The target is a UPF0033 domain-containing protein from a Myxococcales bacterium.

Target sequence: MDLRGEICPLTFVQIKLWLEEAPIGSTLEVLLDHEPATRQIPRSLSLFGQRFDGIEEIETGLWRLELTKVTPDPTELVP

Starting antibody Fv, numbered sequentially along each chain: VH: QVQLQQWGAGLLKPSETLSLTCGVYGESLSGYFWSWVRQPPGKRLEWIGEIYYTGYPTYHPSLKSRVTISLDMSKNQFSLNLTSVTAADTAVYFCARLVIRPGSPDPPWGQGTLVTVSS VL: DIQMTQSPSFVSASVGDRVTITCRASQGVGYMLAWYQQKPGKAPKLVIYAISRLQSGVPSRFSGSGSGTEFTLTISSLQPEDFATYYCQHSGDYISFGQGTKLEIK

Co-folded model of the target and the binder:
Amino acid sequence: MDLRGEICPLTFVQIKLWLEEAPIGSTLEVLLDHEPATRQIPRSLSLFGQRFDGIEEIETGLWRLELTKVTPDPTELVP
Amino acid sequence: QVQLQQWGAGLLKPSETLSLTCGVYGESLSGYFWSWVRQPPGKRLEWIGEIYYTGYPTYHPSLKSRVTISLDMSKNQFSLNLTSVTAADTAVYFCARLVIRPGSPDPPWGQGTLVTVSS
Amino acid sequence: DIQMTQSPSFVSASVGDRVTITCRASQGVGYMLAWYQQKPGKAPKLVIYAISRLQSGVPSRFSGSGSGTEFTLTISSLQPEDFATYYCQHSGDYISFGQGTKLEIK
């Protein structure tokens, strides 16, 4: 998923849309160039009950973030 | 139930290094962010930084040059070092798990440690 | 860095009153907004997370609302144990707390 040029909170909105369709156990790689998203996305994943697998700066100002869907339908942040 | 207990020296001289340790009991560090927060007397809570269990830290920009947060996975502990302290660093320091997961019990906080920097 | 401003700084109220505390963020924080209660000499306790979600074990007289940059905590009928300082907290970028609202008995 290429989110270059996107800014918070729209970066996580795209991930949330993917989470709605993805089967449990699916993984996603995300490309980011908005530095605040490197902090916001991992915390949002935790709040949605999903696994943050890691983040790496692959070039100056470009990050690769990995995540796994581990809970069913994260509807409205309720258990 | 998860409990956080913290320890370290509470009285420092200017220029010394503040060093606090937080032990996590009843749950592994794995899968979580672990945070340090401080509260100067009579003032608001101030977030210092956090560390992901894989060892990836994030610090508040105002403190980044003086702060190190570290993990010890074998002891299930994480720590705070703040170098070159001044009277402005006098506060109650808390360790906590601030990042919320739905269905988890109360996000745990340590008991707090008053750190006083003498003038 | 996103700044959080609470109003009012102090509330003097009686048991049974409805109390509303407002928190304003300098930028949008999405749903990454929480409310904490802190009593003197103790660690803060989570009351509300994700704007409006009541933490387990917190009385239903507490509620949260808001969106974008403006958020409220409401206590519908104040009880003696509710006298404390309340902080809003965002985690939309770094983490920051509001300056606090001290709730005192009239």
């Amino acid at each position: 998923m290429d989110l270059r040029g996107e800014i918070c909170p729209l970066t996580f909105v795209q991930i949330k849309l993917w989470l709605e369709e993805a089967p449990i156990g699916s993984t996603l790689e995300v490309l980011l160039d908005h530095e605040p998203a490197t902090r916001q996305i991992p915390r949002s994943l935790s709040l949605f009950g999903q696994r943050f697998d890691g983040i790496e700066e692959i070039e100056t100002g470009l990050w690769r973030l990995e995540l796994t869907k581990v809970t069913p339908d994260p509807t409205e942040l309720v258990p | 139930q998860v409990q956080l207990q913290q320890w370290g020296a509470g009285l420092l001289k200017p220029s010394e290094t503040l060093s606090l340790t937080c032990g996590v009991y009843g749950e592994s560090l794995s899968g979580y962010f672990w945070s340090w927060v401080r509260q100067p007397p009579g003032k608001r809570l101030e977030w210092i930084g956090e560390i992901y269990y894989t060892g990836y830290p994030t610090y508040h920009p105002s403190l980044k040059s003086r702060v190190t947060i570290s993990l010890d996975m074998s002891k299930n502990q994480f720590s705070l070092n703040l170098t070159s302290v001044t009277a402005a660093d006098t506060a109650v320091y808390f360790c906590a798990r601030l990042v919320i997961r739905p269905g988890s019990p109360d996000p745990p906080w340590g008991q707090g440690t008053l750190v006083t920097v003498s003038s | 860095d996103i700044q959080m401003t609470q109003s009012p700084s102090f509330v003097s109220a009686s048991v049974g009153d409805r109390v509303t505390i407002t928190c304003r963020a300098s930028q949008g924080v999405g749903y990454m907004l929480a409310w904490y209660q802190q009593k003197p000499g103790k660690a803060p306790k989570l009351v509300i997370y994700a704007i409006s979600r009541l933490q387990s074990g917190v009385p239903s007289r507490f509620s949260g609302s808001g969106s974008g940059t403006e958020f409220t905590l409401t206590i519908s009928s104040l009880q003696p144990e509710d006298f404390a300082t309340y902080y809003c907290q965002h985690s939309g970028d770094y983490i920051s707390f509001g300056q606090g609202t001290k709730l005192e008995i009239k």

Every structure and every verdict on binding here is a prediction from a modelled interface, not a measurement.

## Variant 1

VL Gly92→Tyr changes a CDR-L3 residue that only grazes the target's Gln40. The variant comes out ahead in the prediction and becomes the reference. The tyrosine lies against target Cys8 and Gln40, and VL Ala50 now meets target Leu47. Replacing glycine may help by adding contact surface or by steadying the loop.

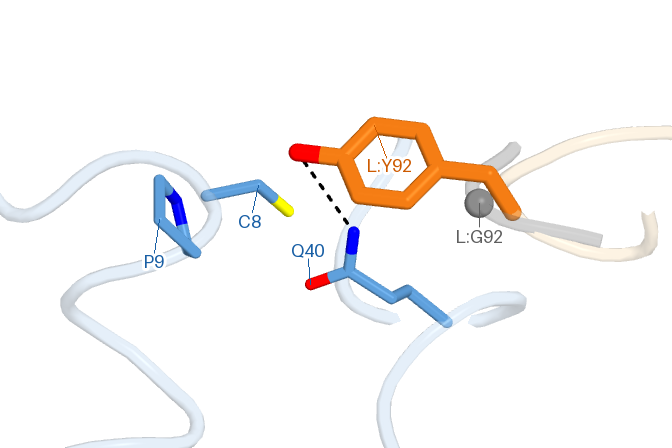
VL Gly92→Tyr beside target Cys8, Pro9 and Gln40, with the old side chain gray, the new one orange and target residues blue. The close-ups each come from a single predicted structure, whose polar contacts are dashed; the discussion ignores those that don't recur across predictions.

## Variant 2

VL Tyr49→Thr replaces a framework ring resting on target Leu47. The modelled interaction gets weaker. Threonine makes no lasting contact, VL Ala50 leaves Leu47, and VH Ile100 loses its backbone hydrogen bond to target Ser46. The short side chain probably cannot cover the hydrophobic leucine as the ring does.

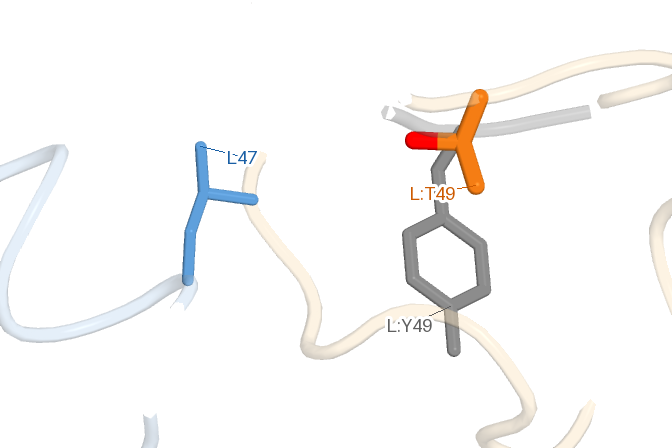
VL Tyr49→Thr with target Leu47.

## Variant 3

Three tyrosines change: VH Tyr52→His, VL Tyr31→Asn and VL Tyr94→Phe. On the target, the first touches Phe52 and hydrogen-bonds to its backbone, the second touches Leu77, and the third lies along Arg39 and hydrogen-bonds to it.

In the prediction, this set comes out behind. VH His52 and VL Phe94 keep their packing but lose the hydrogen bonds, while VL Asn31 only brushes the target. Any of these losses could be responsible.

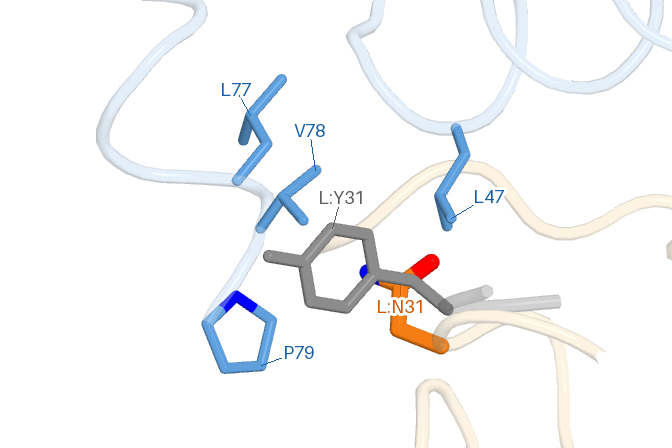
VL Tyr31→Asn with target Leu47, Leu77, Val78 and Pro79.

## Variant 4

VH Phe33→Tyr, VL Arg53→Thr and VL Asp93→Gln come together. The phenylalanine sits against target Pro42 and Phe52. The arginine forms a salt bridge with target Glu76, and the aspartate forms one with target Arg39.

The result is a weaker modelled interaction. VH Tyr33 keeps the same partners and VL Gln93 makes backbone hydrogen bonds to target Arg39 and Arg43, but both salt bridges go. VL Tyr49 also leaves target Leu47, and the cost cannot be assigned to one mutation.

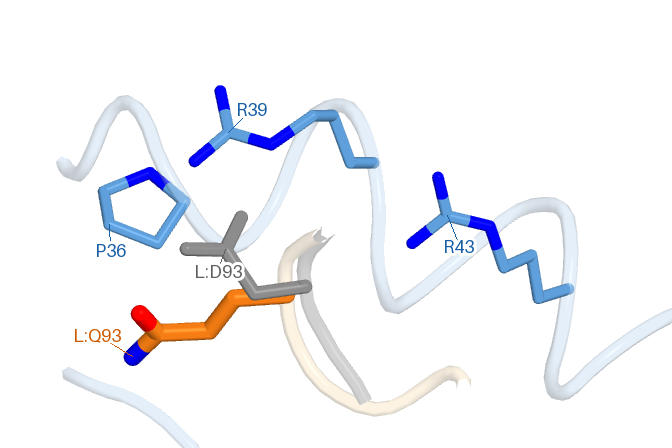
VL Asp93→Gln with target Pro36, Arg39 and Arg43.

## Variant 5

VL Ser91→Trp enlarges a CDR-L3 residue whose backbone hydrogen-bonds to target Arg43. The variant falls behind the reference in the prediction. Tryptophan keeps that bond and adds contact with target Arg43, Ser44 and Leu47, but VL Met32 moves from Arg43 to target Gln40. The bulky ring may be crowding its neighbours.

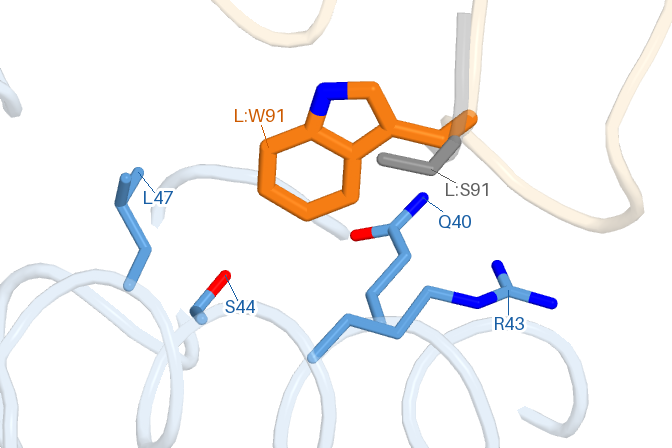
VL Ser91→Trp with target Gln40, Arg43, Ser44 and Leu47.

## Variant 6

VL Asp93→Glu lengthens the acid paired with target Arg39, at a position whose backbone bonds to target Arg43. The prediction is essentially unchanged, so the aspartate stays. Glutamate keeps both interactions and touches target Pro36, but also nears the like charge of target Glu35. These small effects may cancel.

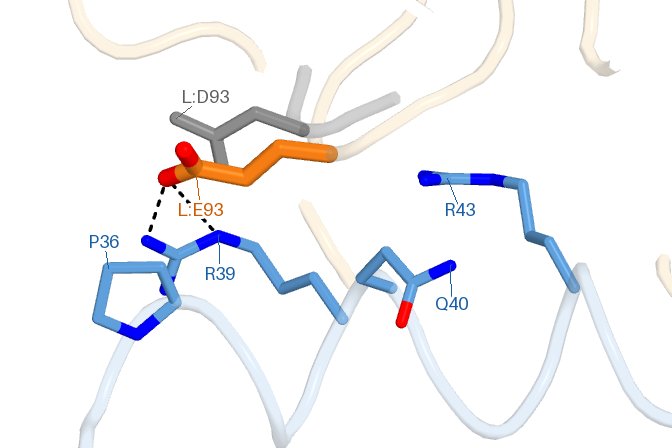
VL Asp93→Glu with target Pro36, Arg39, Gln40 and Arg43.

## Variant 7

VH Thr58→Asn alters a CDR-H2 residue lying against target Arg39. The modelled interaction gets stronger, and this becomes the reference. Asparagine touches the same arginine, while nearby VH Tyr56 gains both packing and a hydrogen bond with target Trp63. VL Met32 also reaches target Leu47. The benefit may be indirect, through how the loop sits.

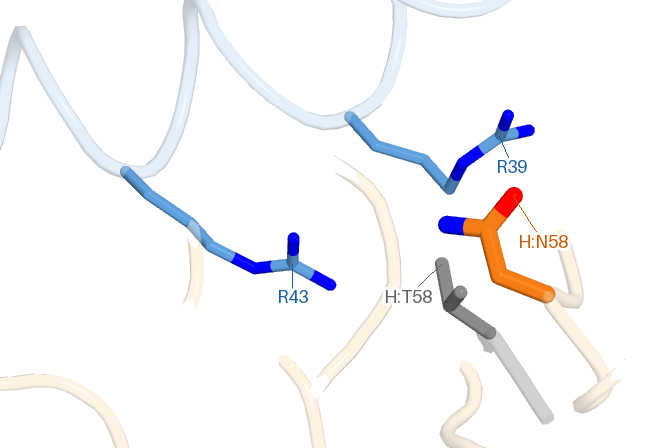
VH Thr58→Asn with target Arg39 and Arg43.

## Variant 8

This variant combines VH Arg101→Asn, VL Ile51→Glu and VL Tyr92→Pro. The first two original residues only skim target Ser46 and Pro79, respectively. The tyrosine rests on target Gln40 and hydrogen-bonds to it.

The combination comes out behind in the prediction. VL Pro92 has only a backbone bond to Gln40, VL Glu51 has no stable partner, and VH Asn101 remains marginal. VH Tyr56 loses target Trp63, which may matter, though no mutation is isolated.

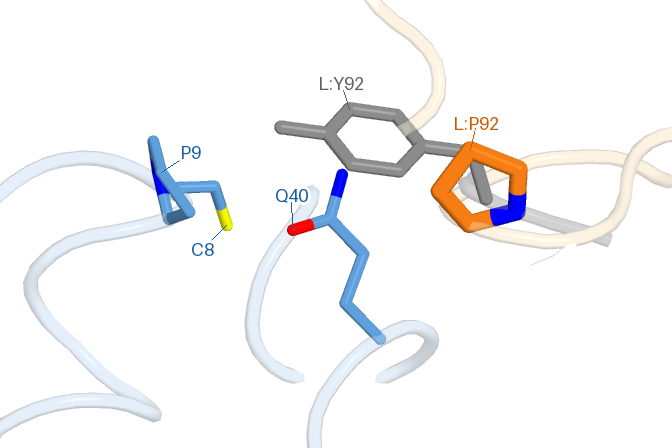
VL Tyr92→Pro with target Cys8, Pro9 and Gln40.

## Variant 9

VL Asp93→Met removes the charge from a residue that touches target Pro36, pairs with Arg39 and bonds to Arg43 through its backbone. The modelled interaction holds level, and the reference is kept. Methionine makes backbone hydrogen bonds to both target arginines. The salt bridge therefore seems dispensable, perhaps because the main chain does much of the work.

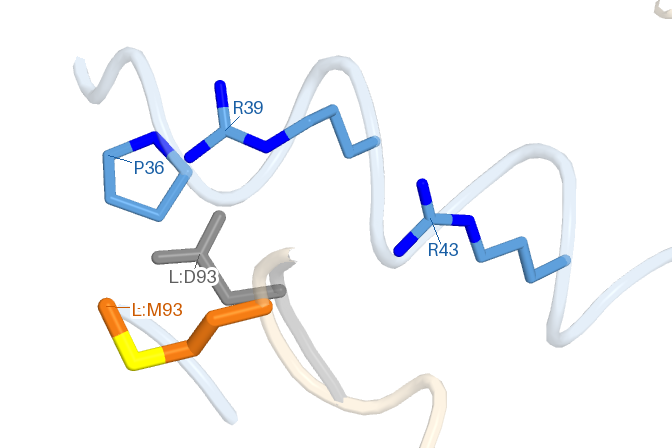
VL Asp93→Met with target Pro36, Arg39 and Arg43.

## Variant 10

VL Tyr31→Gly, VL Arg53→Lys and VL Tyr92→Phe alter residues that currently contact target Pro79, Leu77 and Gln40, respectively. Together they weaken the modelled interaction. VL Gly31 offers no persistent contact and VL Lys53 hardly reaches Leu77, while VL Phe92 stays against Gln40 with a backbone bond. Removing the VL Tyr31 ring is the most drastic change and a plausible cause, but it is not tested alone.

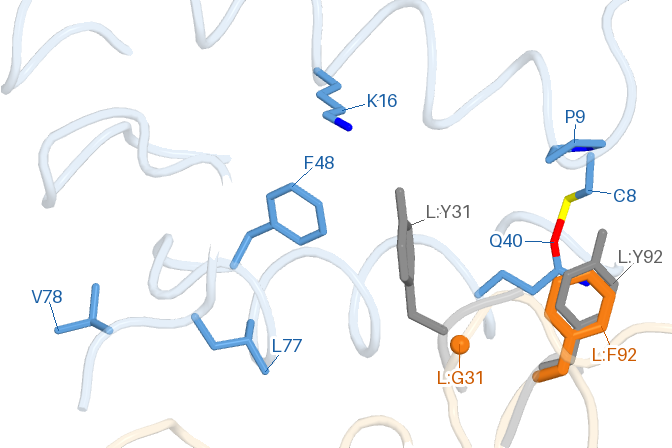
VL Tyr92→Phe and VL Tyr31→Gly with target Cys8, Pro9, Lys16, Gln40, Phe48, Leu77 and Val78.

## Variant 11

VL Ser91→Trp returns, now alongside VH Asn58, with the serine still bonded through its backbone to target Arg43. Again the prediction puts it behind. The bond survives, but the antibody settles differently on the target: VH Phe33 trades target Phe52 for Arg43 and Ser46, and VH Tyr56 leaves target Trp63. There seems to be too little room for tryptophan.

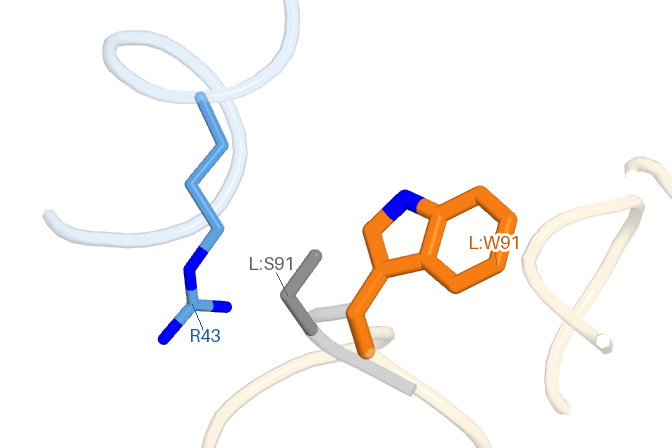
VL Ser91→Trp with target Arg43.

## Variant 12

VL Tyr92→Ser removes the ring that contacts and hydrogen-bonds to target Gln40. The variant draws level in the prediction and is not carried forward. Serine scarcely reaches Gln40, but VL Tyr31 gains a hydrogen bond to target Ser44 and contact with Leu47, which may compensate. Tyrosine's earlier advantage over glycine need not depend on an aromatic ring.

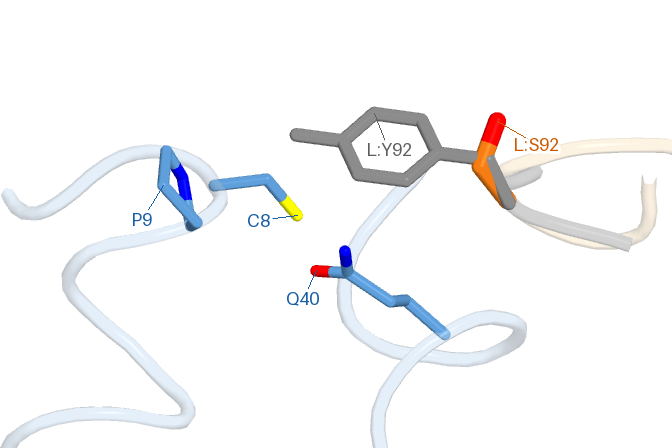
VL Tyr92→Ser with target Cys8, Pro9 and Gln40.

## Variant 13

VL Arg53→Leu swaps a CDR-L2 residue resting on target Leu77. Little changes in the modelled interaction, and the arginine stays. Leucine makes only glancing contact with Leu77, suggesting that neither charge nor close packing matters much here.

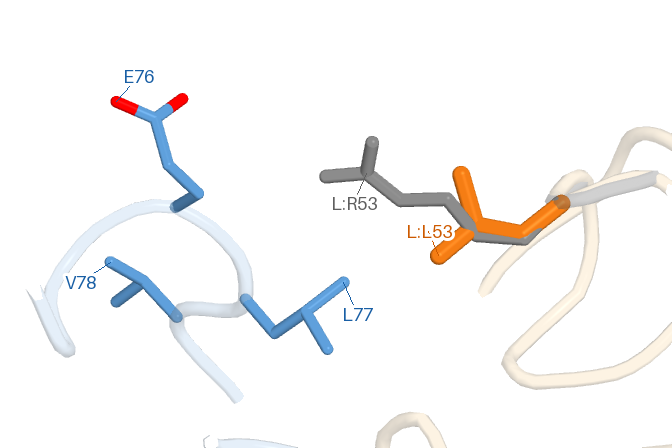
VL Arg53→Leu with target Glu76, Leu77 and Val78.

## Variant 14

The mutations are VH Asn58→Thr, VH Ile100→Pro and VL Met32→Leu. The asparagine touches target Arg39. The isoleucine, in CDR-H3, covers target Leu47 and bonds to Ser46 through its backbone. The methionine spans target Arg43, Ser44 and Leu47.

The modelled interaction gets far weaker. VH Pro100 still touches Leu47, but the Ser46 bond is gone, plausibly because proline has no backbone NH. VL Leu32 contacts target Gln40 instead. The return to threonine undoes an earlier gain, and VH Tyr56 loses target Trp63, so several costs may add up.

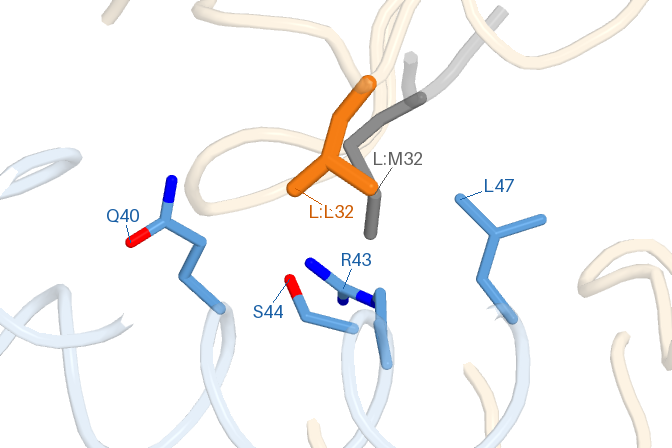
VL Met32→Leu with target Gln40, Arg43, Ser44 and Leu47.

## Variant 15

Here VL Met32→Leu is joined by VH Val99→Thr and VL Gly30→Leu. The methionine lies against target Arg43, Ser44 and Leu47, the valine just grazes target Ser46, and the glycine has no regular partner.

This set comes out ahead in the prediction and becomes the reference. VL Leu30 makes a new hydrophobic contact with target Pro9, and VL Leu32 meets target Gln40 and Arg43. Between them, VL Tyr31 gains contact with target Leu47 and a hydrogen bond to Ser44. VH Thr99 remains peripheral. A better-fitting CDR-L1 is a reasonable explanation, though the credit cannot be divided.

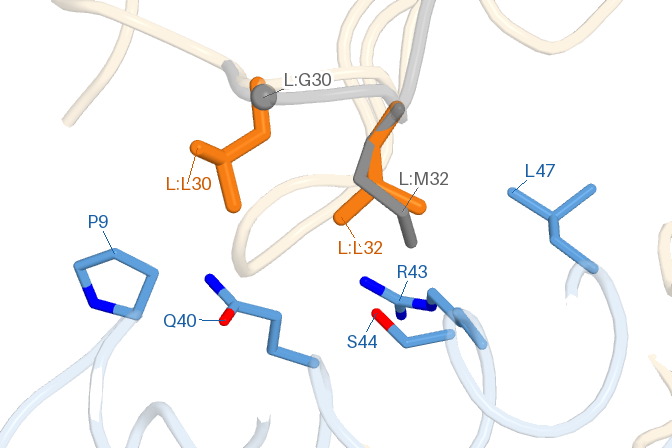
VL Met32→Leu and VL Gly30→Leu with target Pro9, Gln40, Arg43, Ser44 and Leu47.

## Variant 16

VL Ser91→Gly strips the side chain from a residue that touches target Arg43 and bonds to it through the backbone. The prediction is about even, so serine stays. Glycine preserves the bond, which suggests this position mainly supplies its main chain.

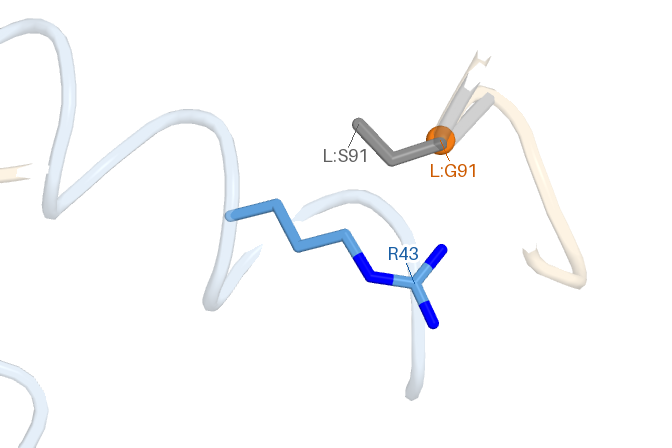
VL Ser91→Gly with target Arg43.

## Overall result

The best design is variant 15, which comes out far ahead of the start in the prediction, with a confidently modelled interface. It carries VH Thr58→Asn, VH Val99→Thr, VL Gly30→Leu, VL Met32→Leu and VL Gly92→Tyr.

Final sequence: VH: QVQLQQWGAGLLKPSETLSLTCGVYGESLSGYFWSWVRQPPGKRLEWIGEIYYTGYPNYHPSLKSRVTISLDMSKNQFSLNLTSVTAADTAVYFCARLTIRPGSPDPPWGQGTLVTVSS VL: DIQMTQSPSFVSASVGDRVTITCRASQGVLYLLAWYQQKPGKAPKLVIYAISRLQSGVPSRFSGSGSGTEFTLTISSLQPEDFATYYCQHSYDYISFGQGTKLEIK

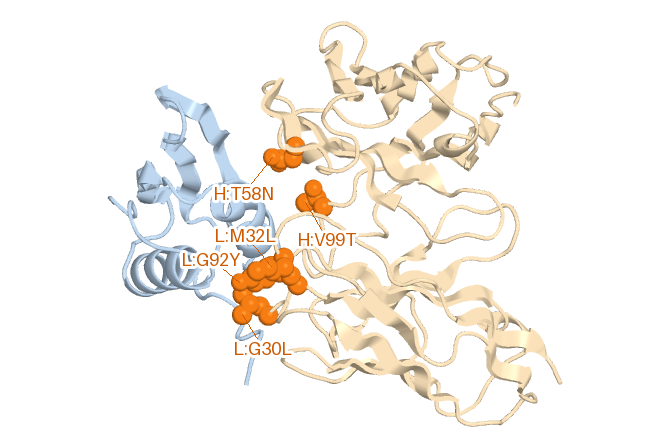
The whole final complex, with the target pale blue, the binder pale orange and side chains that differ from the start shown as orange spheres.

## What the predictions favor

The modelled interface centres on the target's helical stretch from Arg39 to Leu47. Target Arg43 pairs with an acid, VH Glu50, which is never varied, and bonds to the backbone of VL Ser91 and VL Asp93. Target Leu47 is covered by aromatic and hydrophobic side chains: VL Tyr49, VL Tyr31, VH Ile100 and VH Pro102. Support for keeping VL Tyr49 is direct, while that for VL Tyr31 and VH Ile100 comes from combined mutations.

Around this core, VH Phe33 and VH Tyr52 meet target Phe52. The predictions favor asparagine over threonine at VH 58, with VH Tyr56 reaching target Trp63. They also favor the set that includes leucines at VL 30 and 32, near target Pro9 and Gln40. At VL 92, tyrosine beats glycine, though serine does about as well as tyrosine. Charge appears optional at VL 53 and VL 93.

The predictions argue for keeping VL 91 small, and against tryptophan there or threonine at VL 49. Less certainly, they discourage shrinking VL Tyr31 or placing proline at VH 100, where it may cost the backbone bond to target Ser46.